Interviewer: The starting design is a 93-residue minibinder against a PepSY domain-containing protein from Alphaproteobacteria.

The target sequence is: MKKLFAVTAAVLISAPAFASEGPDAATVEKIEAMLAAMECQMDPADIEVEDDGYELDDVICKGGDQFDITLDKDLNETGRRAE

The starting binder is: SEERKKLLKMLQTAATFKSMILSKLKKKDYEVDKEFLVSIIEELRSYAPEELKEGVDKLFEIVKTYTNVAEMIFELSAQLNKVIASAQRALAQ

This is the structural model for those sequences.
Amino acid sequence: MKKLFAVTAAVLISAPAFASEGPDAATVEKIEAMLAAMECQMDPADIEVEDDGYELDDVICKGGDQFDITLDKDLNETGRRAE
Amino acid sequence: SEERKKLLKMLQTAATFKSMILSKLKKKDYEVDKEFLVSIIEELRSYAPEELKEGVDKLFEIVKTYTNVAEMIFELSAQLNKVIASAQRALAQ
């Protein structure tokens, strides 16, 4: 006689941490003003919200130079990398 | 209100226009159709209330006066930031 044990395995599908919501409009305006002071600009969609600040991907400056810039929550630059 | 609906269209049109221009800047794609740019600026102006039309009219001046296309589209994007901010402030009131 075969004894069937039904083991119910619960499959936990962890939803990945979804892409952080984009920054609010006031934060975007401040970042754009900061960039404009440096004669730079960026696509707001390329702003990534991080736990401790922001990552600005593909900042474009007058003359054609491009950078990735990191900011803290107070919008102070914490790093920069030329592309 | 009708004023708010037009401001929303102004904001949407300006944001779409800026997104297109920024894409060209990121790709260094300096081929542009000036008649197309003028048509978008005319549409944008049609939505703008009188007090915001001056900022939109600066877009026409940029298209008319810049001979270097890369400089023109950089300056268009910079001026569009100001137009968007002004429309956002008007909507917030």
């Amino acid at each position: 006689m075969k004894k069937l044990f039904a083991v119910t395995a619960a499959v936990l599908i962890s939803a990945p941490a979804f892409a952080s919501e984009g920054p609010d409009a006031a934060t975007v305006e401040k970042i754009e003003a900061m960039l404009a002071a440096m004669e730079c600009q960026m696509d707001p969609a390329d702003i990534e919200v991080e736990d401790d600040g922001y990552e600005l991907d593909d900042v474009i400056c007058k003359g054609g130079d491009q950078f990735d810039i990191t900011l803290d929550k107070d919008l102070n630059e914490t790093g920069r990398r030329a592309e | 209100s009708e004023e708010r609906k037009k401001l929303l269209k102004m904001l949407q049109t300006a944001a779409t226009f800026k997104s297109m221009i920024l894409s060209k800047l990121k790709k260094k794609d300096y081929e542009v159709d000036k008649e197309f740019l003028v048509s978008i600026i005319e549409e944008l102006r049609s939505y703008a209330p009188e007090e915001l039309k001056e900022g939109v009219d600066k877009l026409f001046e940029i298209v008319k006066t810049y001979t270097n296309v890369a400089e023109m589209i950089f300056e268009l994007s910079a001026q569009l930031n100001k137009v968007i901010a002004s429309a956002q402030r008007a909507l917030a009131q």

How does it sit?

Designer: It binds through its first and fourth helices. On the first, Lys18 forms a salt bridge with target Glu32, Leu22 lies against target Gln41, Met42 and Asp43, and Lys26 pairs with target Asp43 and Asp46. On the fourth, Phe74 rests against target Gln41, Ile60, Cys61 and Lys62, and Ser77 hydrogen-bonds to that glutamine. Binder Glu75 and Arg89 pair with target Lys62 and Glu29, respectively. All structures and effects here are computed predictions, not measurements.

Interviewer: Each mutation goes into the template, the best binder so far. Gain, loss or no change from serine 77 to tyrosine?

Designer: No real change is predicted, so the template stays. The ring leans on target Gln41 in place of the hydrogen bond, and the binder shifts. Its Lys18 switches from target Glu32 to Asp43, Lys28 pairs with target Asp65, and Phe74 reaches target Cys40, while the salt bridges to target Asp46 and Lys62 disappear. These changes may cancel out.

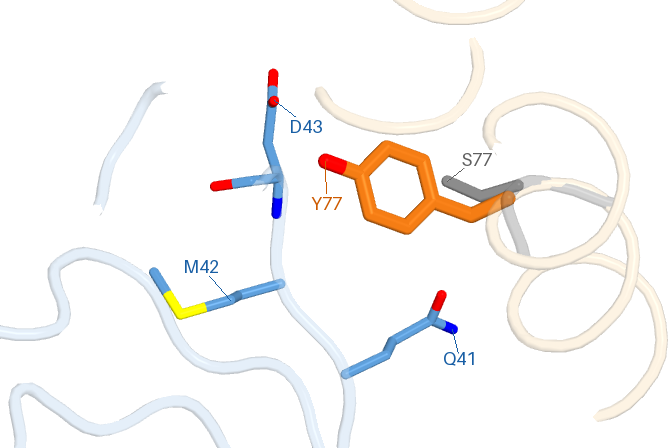
Serine 77 to tyrosine, with the old binder laid onto the new pose: old side chain gray, new one orange, and target Gln41, Met42 and Asp43 blue. Here and below, any dashes link polar atoms that lie close in one sampled model; the description keeps to bonds found in a majority of the models.

Interviewer: How would you describe the impact of phenylalanine 74 to glycine on binding?

Designer: Negative, the prediction says. Phenylalanine makes a backbone hydrogen bond to target Gln41 and covers the patch around target Ile60. With glycine, no reliable bound arrangement emerges, plausibly because the ring's packing is gone.

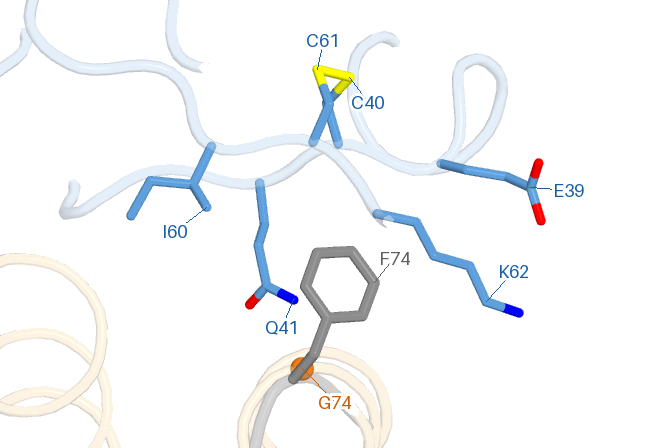
Phenylalanine 74 to glycine, laid onto the earlier pose, with target Gln41, Ile60, Cys61 and Lys62.

Interviewer: If lysine 26 to tryptophan were the only difference from the template, would binding remain the same?

Designer: No, it is expected to decrease. Lysine pairs with target Asp43 and Asp46, whereas this variant cannot be placed with confidence. A bulky, uncharged ring probably suits that acidic patch poorly.

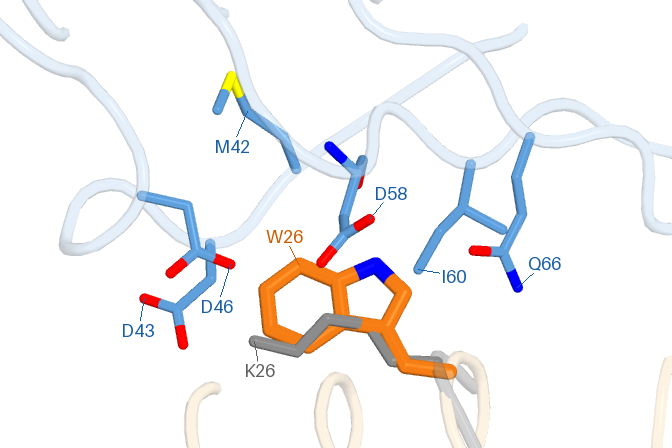
Lysine 26 to tryptophan, laid onto the earlier pose, with target Asp43, Asp46 and Asp58.

Interviewer: Gain, loss or no change from isoleucine 21 to leucine?

Designer: A large predicted gain, and this variant becomes the template. Neither side chain, on the first helix, keeps in touch with the target, so contacts don't explain it. Leucine generally favors helices more than isoleucine does, which might help.

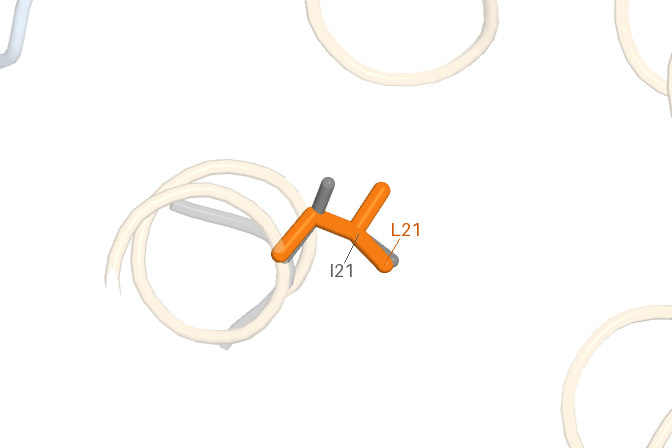
Isoleucine 21 to leucine, with the old binder laid onto the new pose and no target residue near enough to draw.

Interviewer: What impact does phenylalanine 36 to glutamate have?

Designer: A negligible one, as modelled, so phenylalanine stays. This position is on the second helix, where neither residue makes lasting contact with the target.

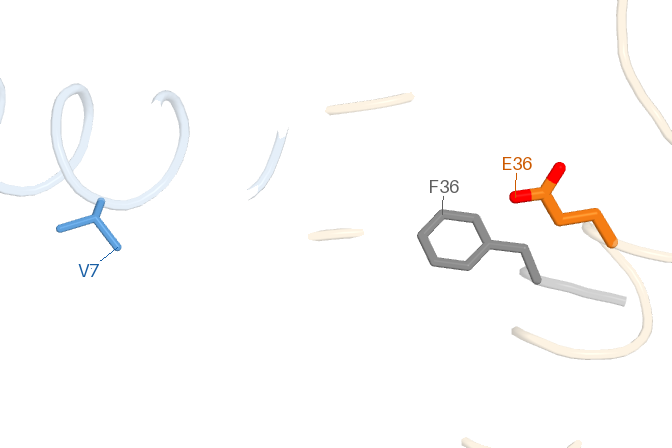
Phenylalanine 36 to glutamate, with target Val7.

Interviewer: With serine 77 to asparagine as the only mutation, would binding remain the same?

Designer: No, predicted binding falls. Asparagine keeps the hydrogen bond to target Gln41 and also presses against it, while binder Lys26 gains contact with target Asp43. Those added contacts don't account for the loss.

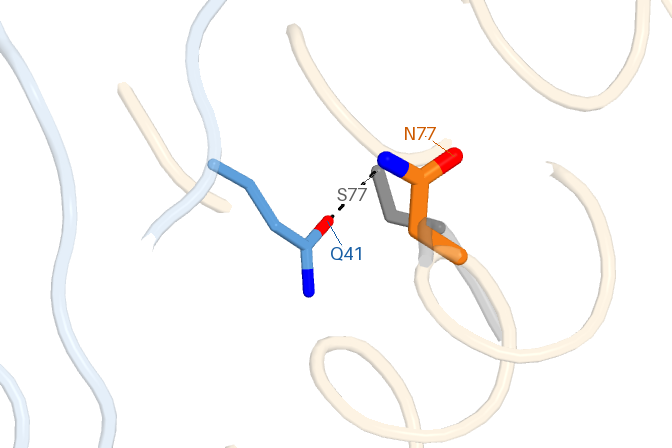
Serine 77 to asparagine, with target Gln41.

Interviewer: Gain, loss or no change from phenylalanine 74 to methionine?

Designer: A large computed loss. The template's ring lies across target Gln41, Ile60, Cys61 and Lys62, but the methionine variant finds no convincing pose. Together with glycine, this suggests the site needs a flat, rigid ring, and that hydrophobicity alone is not enough.

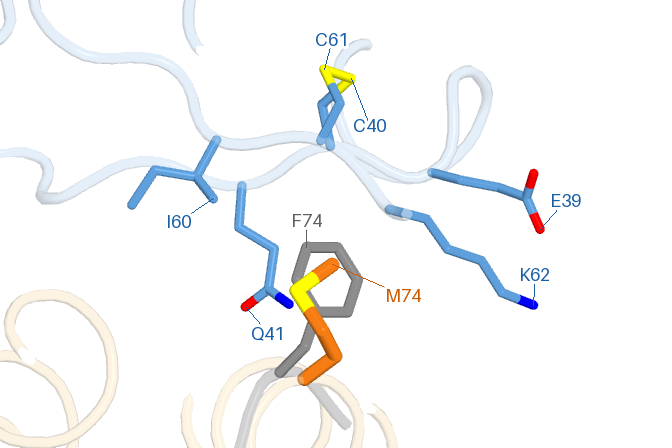
Phenylalanine 74 to methionine, with target Gln41, Ile60, Cys61 and Lys62.

Interviewer: How would you describe the impact of lysine 26 to serine?

Designer: Negligible in the prediction, and lysine stays. In this template it pairs with target Asp46 and lies along Asp58 and Ile60. Serine instead hydrogen-bonds to target Asp58 and makes a backbone hydrogen bond with Gln66. These polar contacts may make up for the salt bridge.

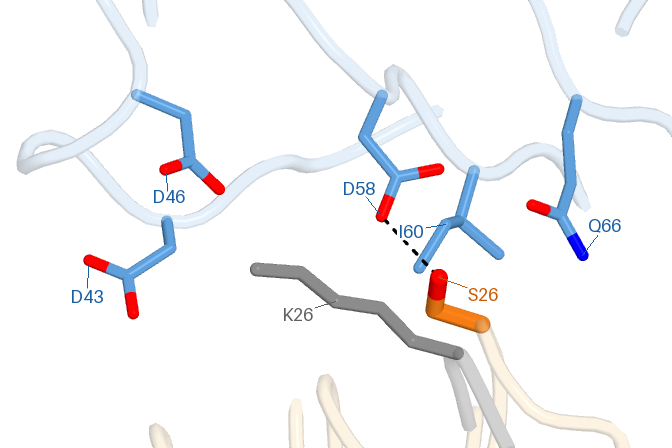
Lysine 26 to serine, with target Asp46, Asp58, Ile60 and Gln66.

Interviewer: If serine 77 to glycine were the only difference, would binding remain the same?

Designer: Yes, it is expected to stay about level. Glycine gives up the hydrogen bond and only grazes target Gln41, so that bond probably contributes little. The template keeps serine.

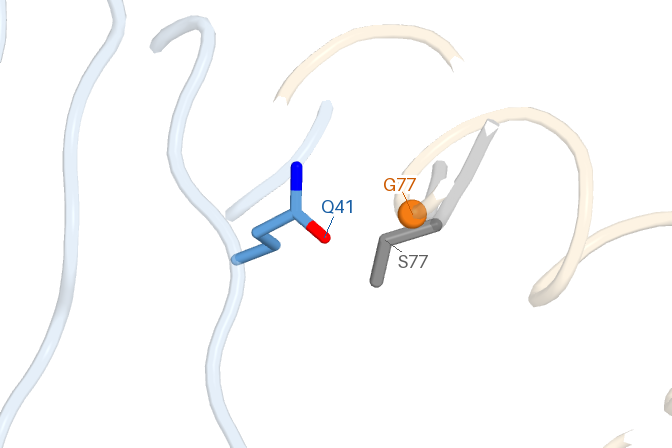
Serine 77 to glycine, with target Gln41.

Interviewer: Gain, loss or no change from serine 77 to arginine?

Designer: A large predicted loss. Serine fits beside target Gln41, but with arginine the binder's placement becomes uncertain. A long, charged chain may be hard to accommodate there, though size alone can't be the reason, since tyrosine is tolerated in the starting design with a shifted pose.

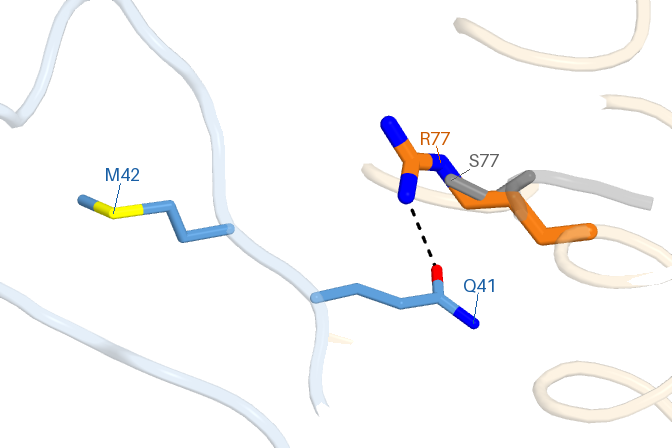
Serine 77 to arginine, with target Gln41 and Met42.

Interviewer: How does glutamate 75 to aspartate affect binding?

Designer: Hardly at all, as computed, so glutamate stays. The shorter aspartate loses the salt bridge to target Lys62, but binder Glu71 comes to rest against that lysine and may compensate.

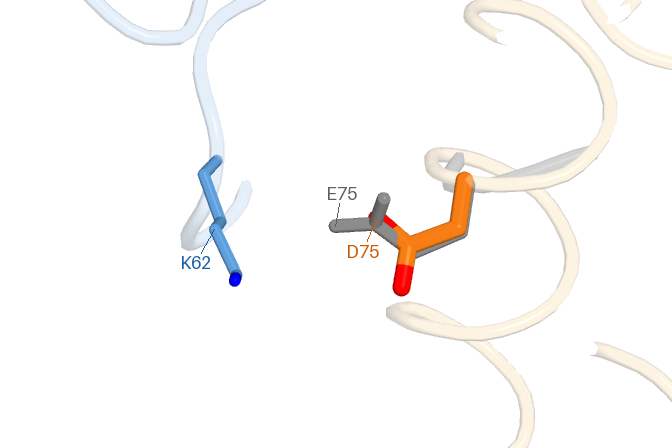
Glutamate 75 to aspartate, with target Lys62.

Interviewer: Would binding remain the same with only alanine 78 to serine?

Designer: Yes, roughly, by the prediction, and the template is unchanged. Alanine, on the fourth helix, has a backbone hydrogen bond with target Gln41, which serine merely brushes. The added hydroxyl seems to offer nothing.

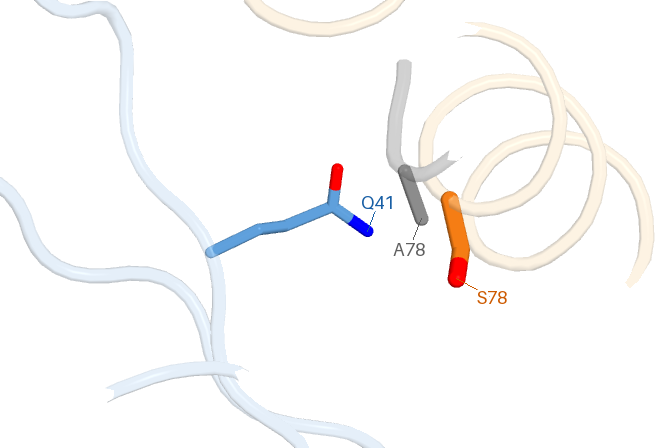
Alanine 78 to serine, with target Gln41.

Interviewer: Gain, loss or no change from lysine 18 to arginine?

Designer: A large modelled gain, so Arg18 joins Leu21 in the template. Arginine keeps the salt bridge with target Glu32 and adds hydrogen bonds to target Gln41 and the backbone of Met42. Its guanidinium group donates hydrogen bonds in several directions, which likely lets it engage the target's helix and loop together. The pose also shifts, and binder Asn81 gains a hydrogen bond to target Glu32.

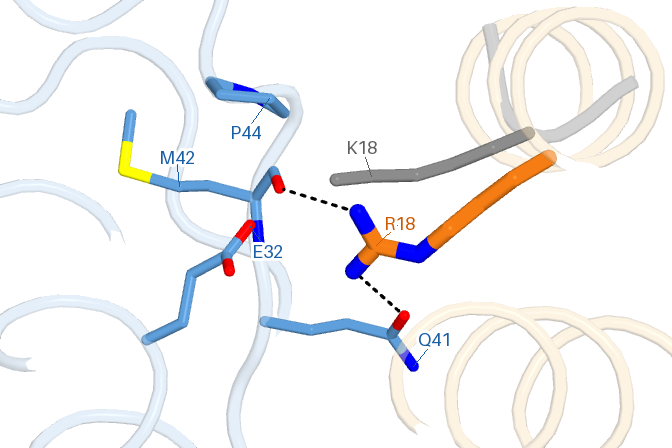
Lysine 18 to arginine, with target Glu32, Gln41, Met42 and Pro44.

Interviewer: How would you describe the impact of serine 77 to glutamine?

Designer: Strongly negative, by the prediction. Serine hydrogen-bonds to target Gln41, and glutamine could in principle do so too, yet the variant has no dependable pose. As with asparagine and arginine, a longer, flexible polar group may disturb the fit around Gln41.

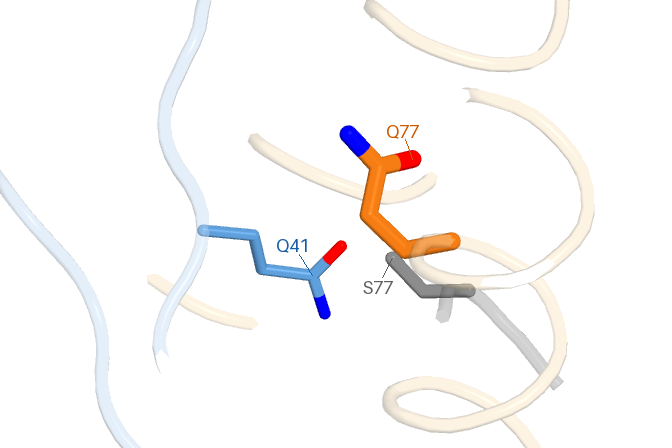
Serine 77 to glutamine, with target Gln41.

Interviewer: If threonine 13 to isoleucine were the only difference, would binding remain the same?

Designer: Yes, predicted binding is about the same, and threonine stays. Although the position is on the first helix, neither residue consistently reaches the target.

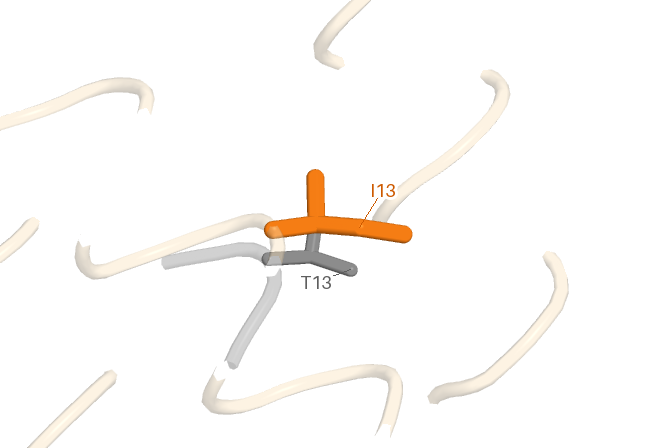
Threonine 13 to isoleucine, with no target residue near enough to draw.

Interviewer: Gain, loss or no change from asparagine 81 to arginine?

Designer: A predicted gain, and the mutation enters the template. On the fourth helix, asparagine's hydrogen bond to target Glu32 gives way to arginine lying against that residue, and binder Ser19 gains a hydrogen bond to target Asp43. Positive charge near the glutamate may help, although no salt bridge from Arg81 appears.

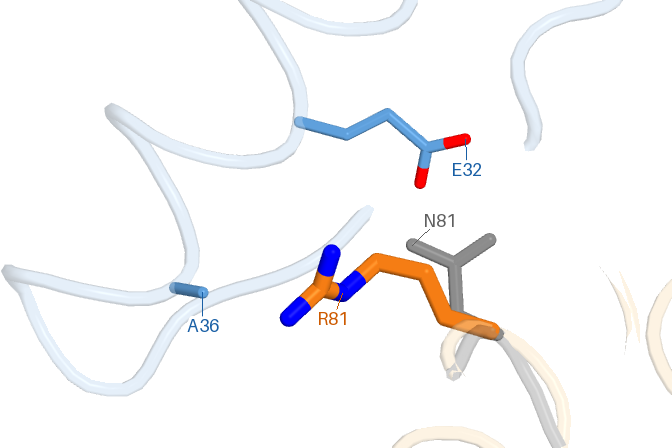
Asparagine 81 to arginine, with target Glu32 and Ala36.

Interviewer: Which design ranks best overall?

Designer: The one combining isoleucine 21 to leucine, lysine 18 to arginine and asparagine 81 to arginine. It is predicted to bind far better than the start, with a confidently modelled interface.

Its sequence is: SEERKKLLKMLQTAATFRSMLLSKLKKKDYEVDKEFLVSIIEELRSYAPEELKEGVDKLFEIVKTYTNVAEMIFELSAQLRKVIASAQRALAQ

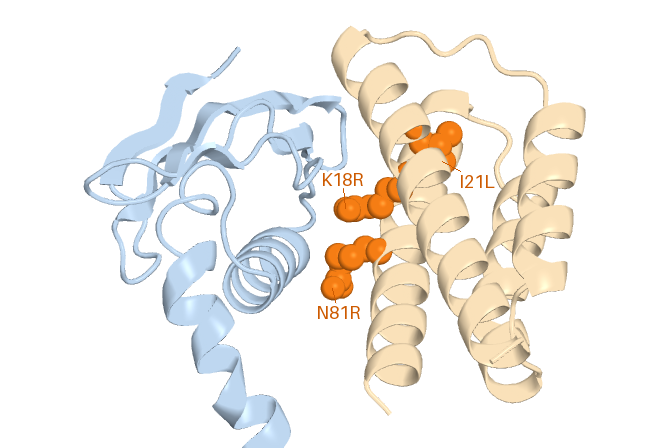
The final complex, with the target pale blue, the binder pale orange, and binder Arg18, Leu21 and Arg81 as orange spheres.

Interviewer: What does this target want from a binder?

Designer: The predictions favor an interface built around target Gln41, carried by binder Phe74 and Arg18. Keep the aromatic ring at 74, spanning that glutamine and target Ile60 to Lys62. Use arginine at 18 to link target Glu32 with Gln41 and Met42, and another at 81 beside Glu32. Leucine is preferred at 21, even without steady target contact.

Binder position 26 faces acidic residues and accepts lysine or serine, while 77 is safest as serine or glycine. The mutations at 13, 36, 75 and 78 matter little. The predictions argue against glycine or methionine at 74, tryptophan at 26, and asparagine or, especially, glutamine or arginine at 77.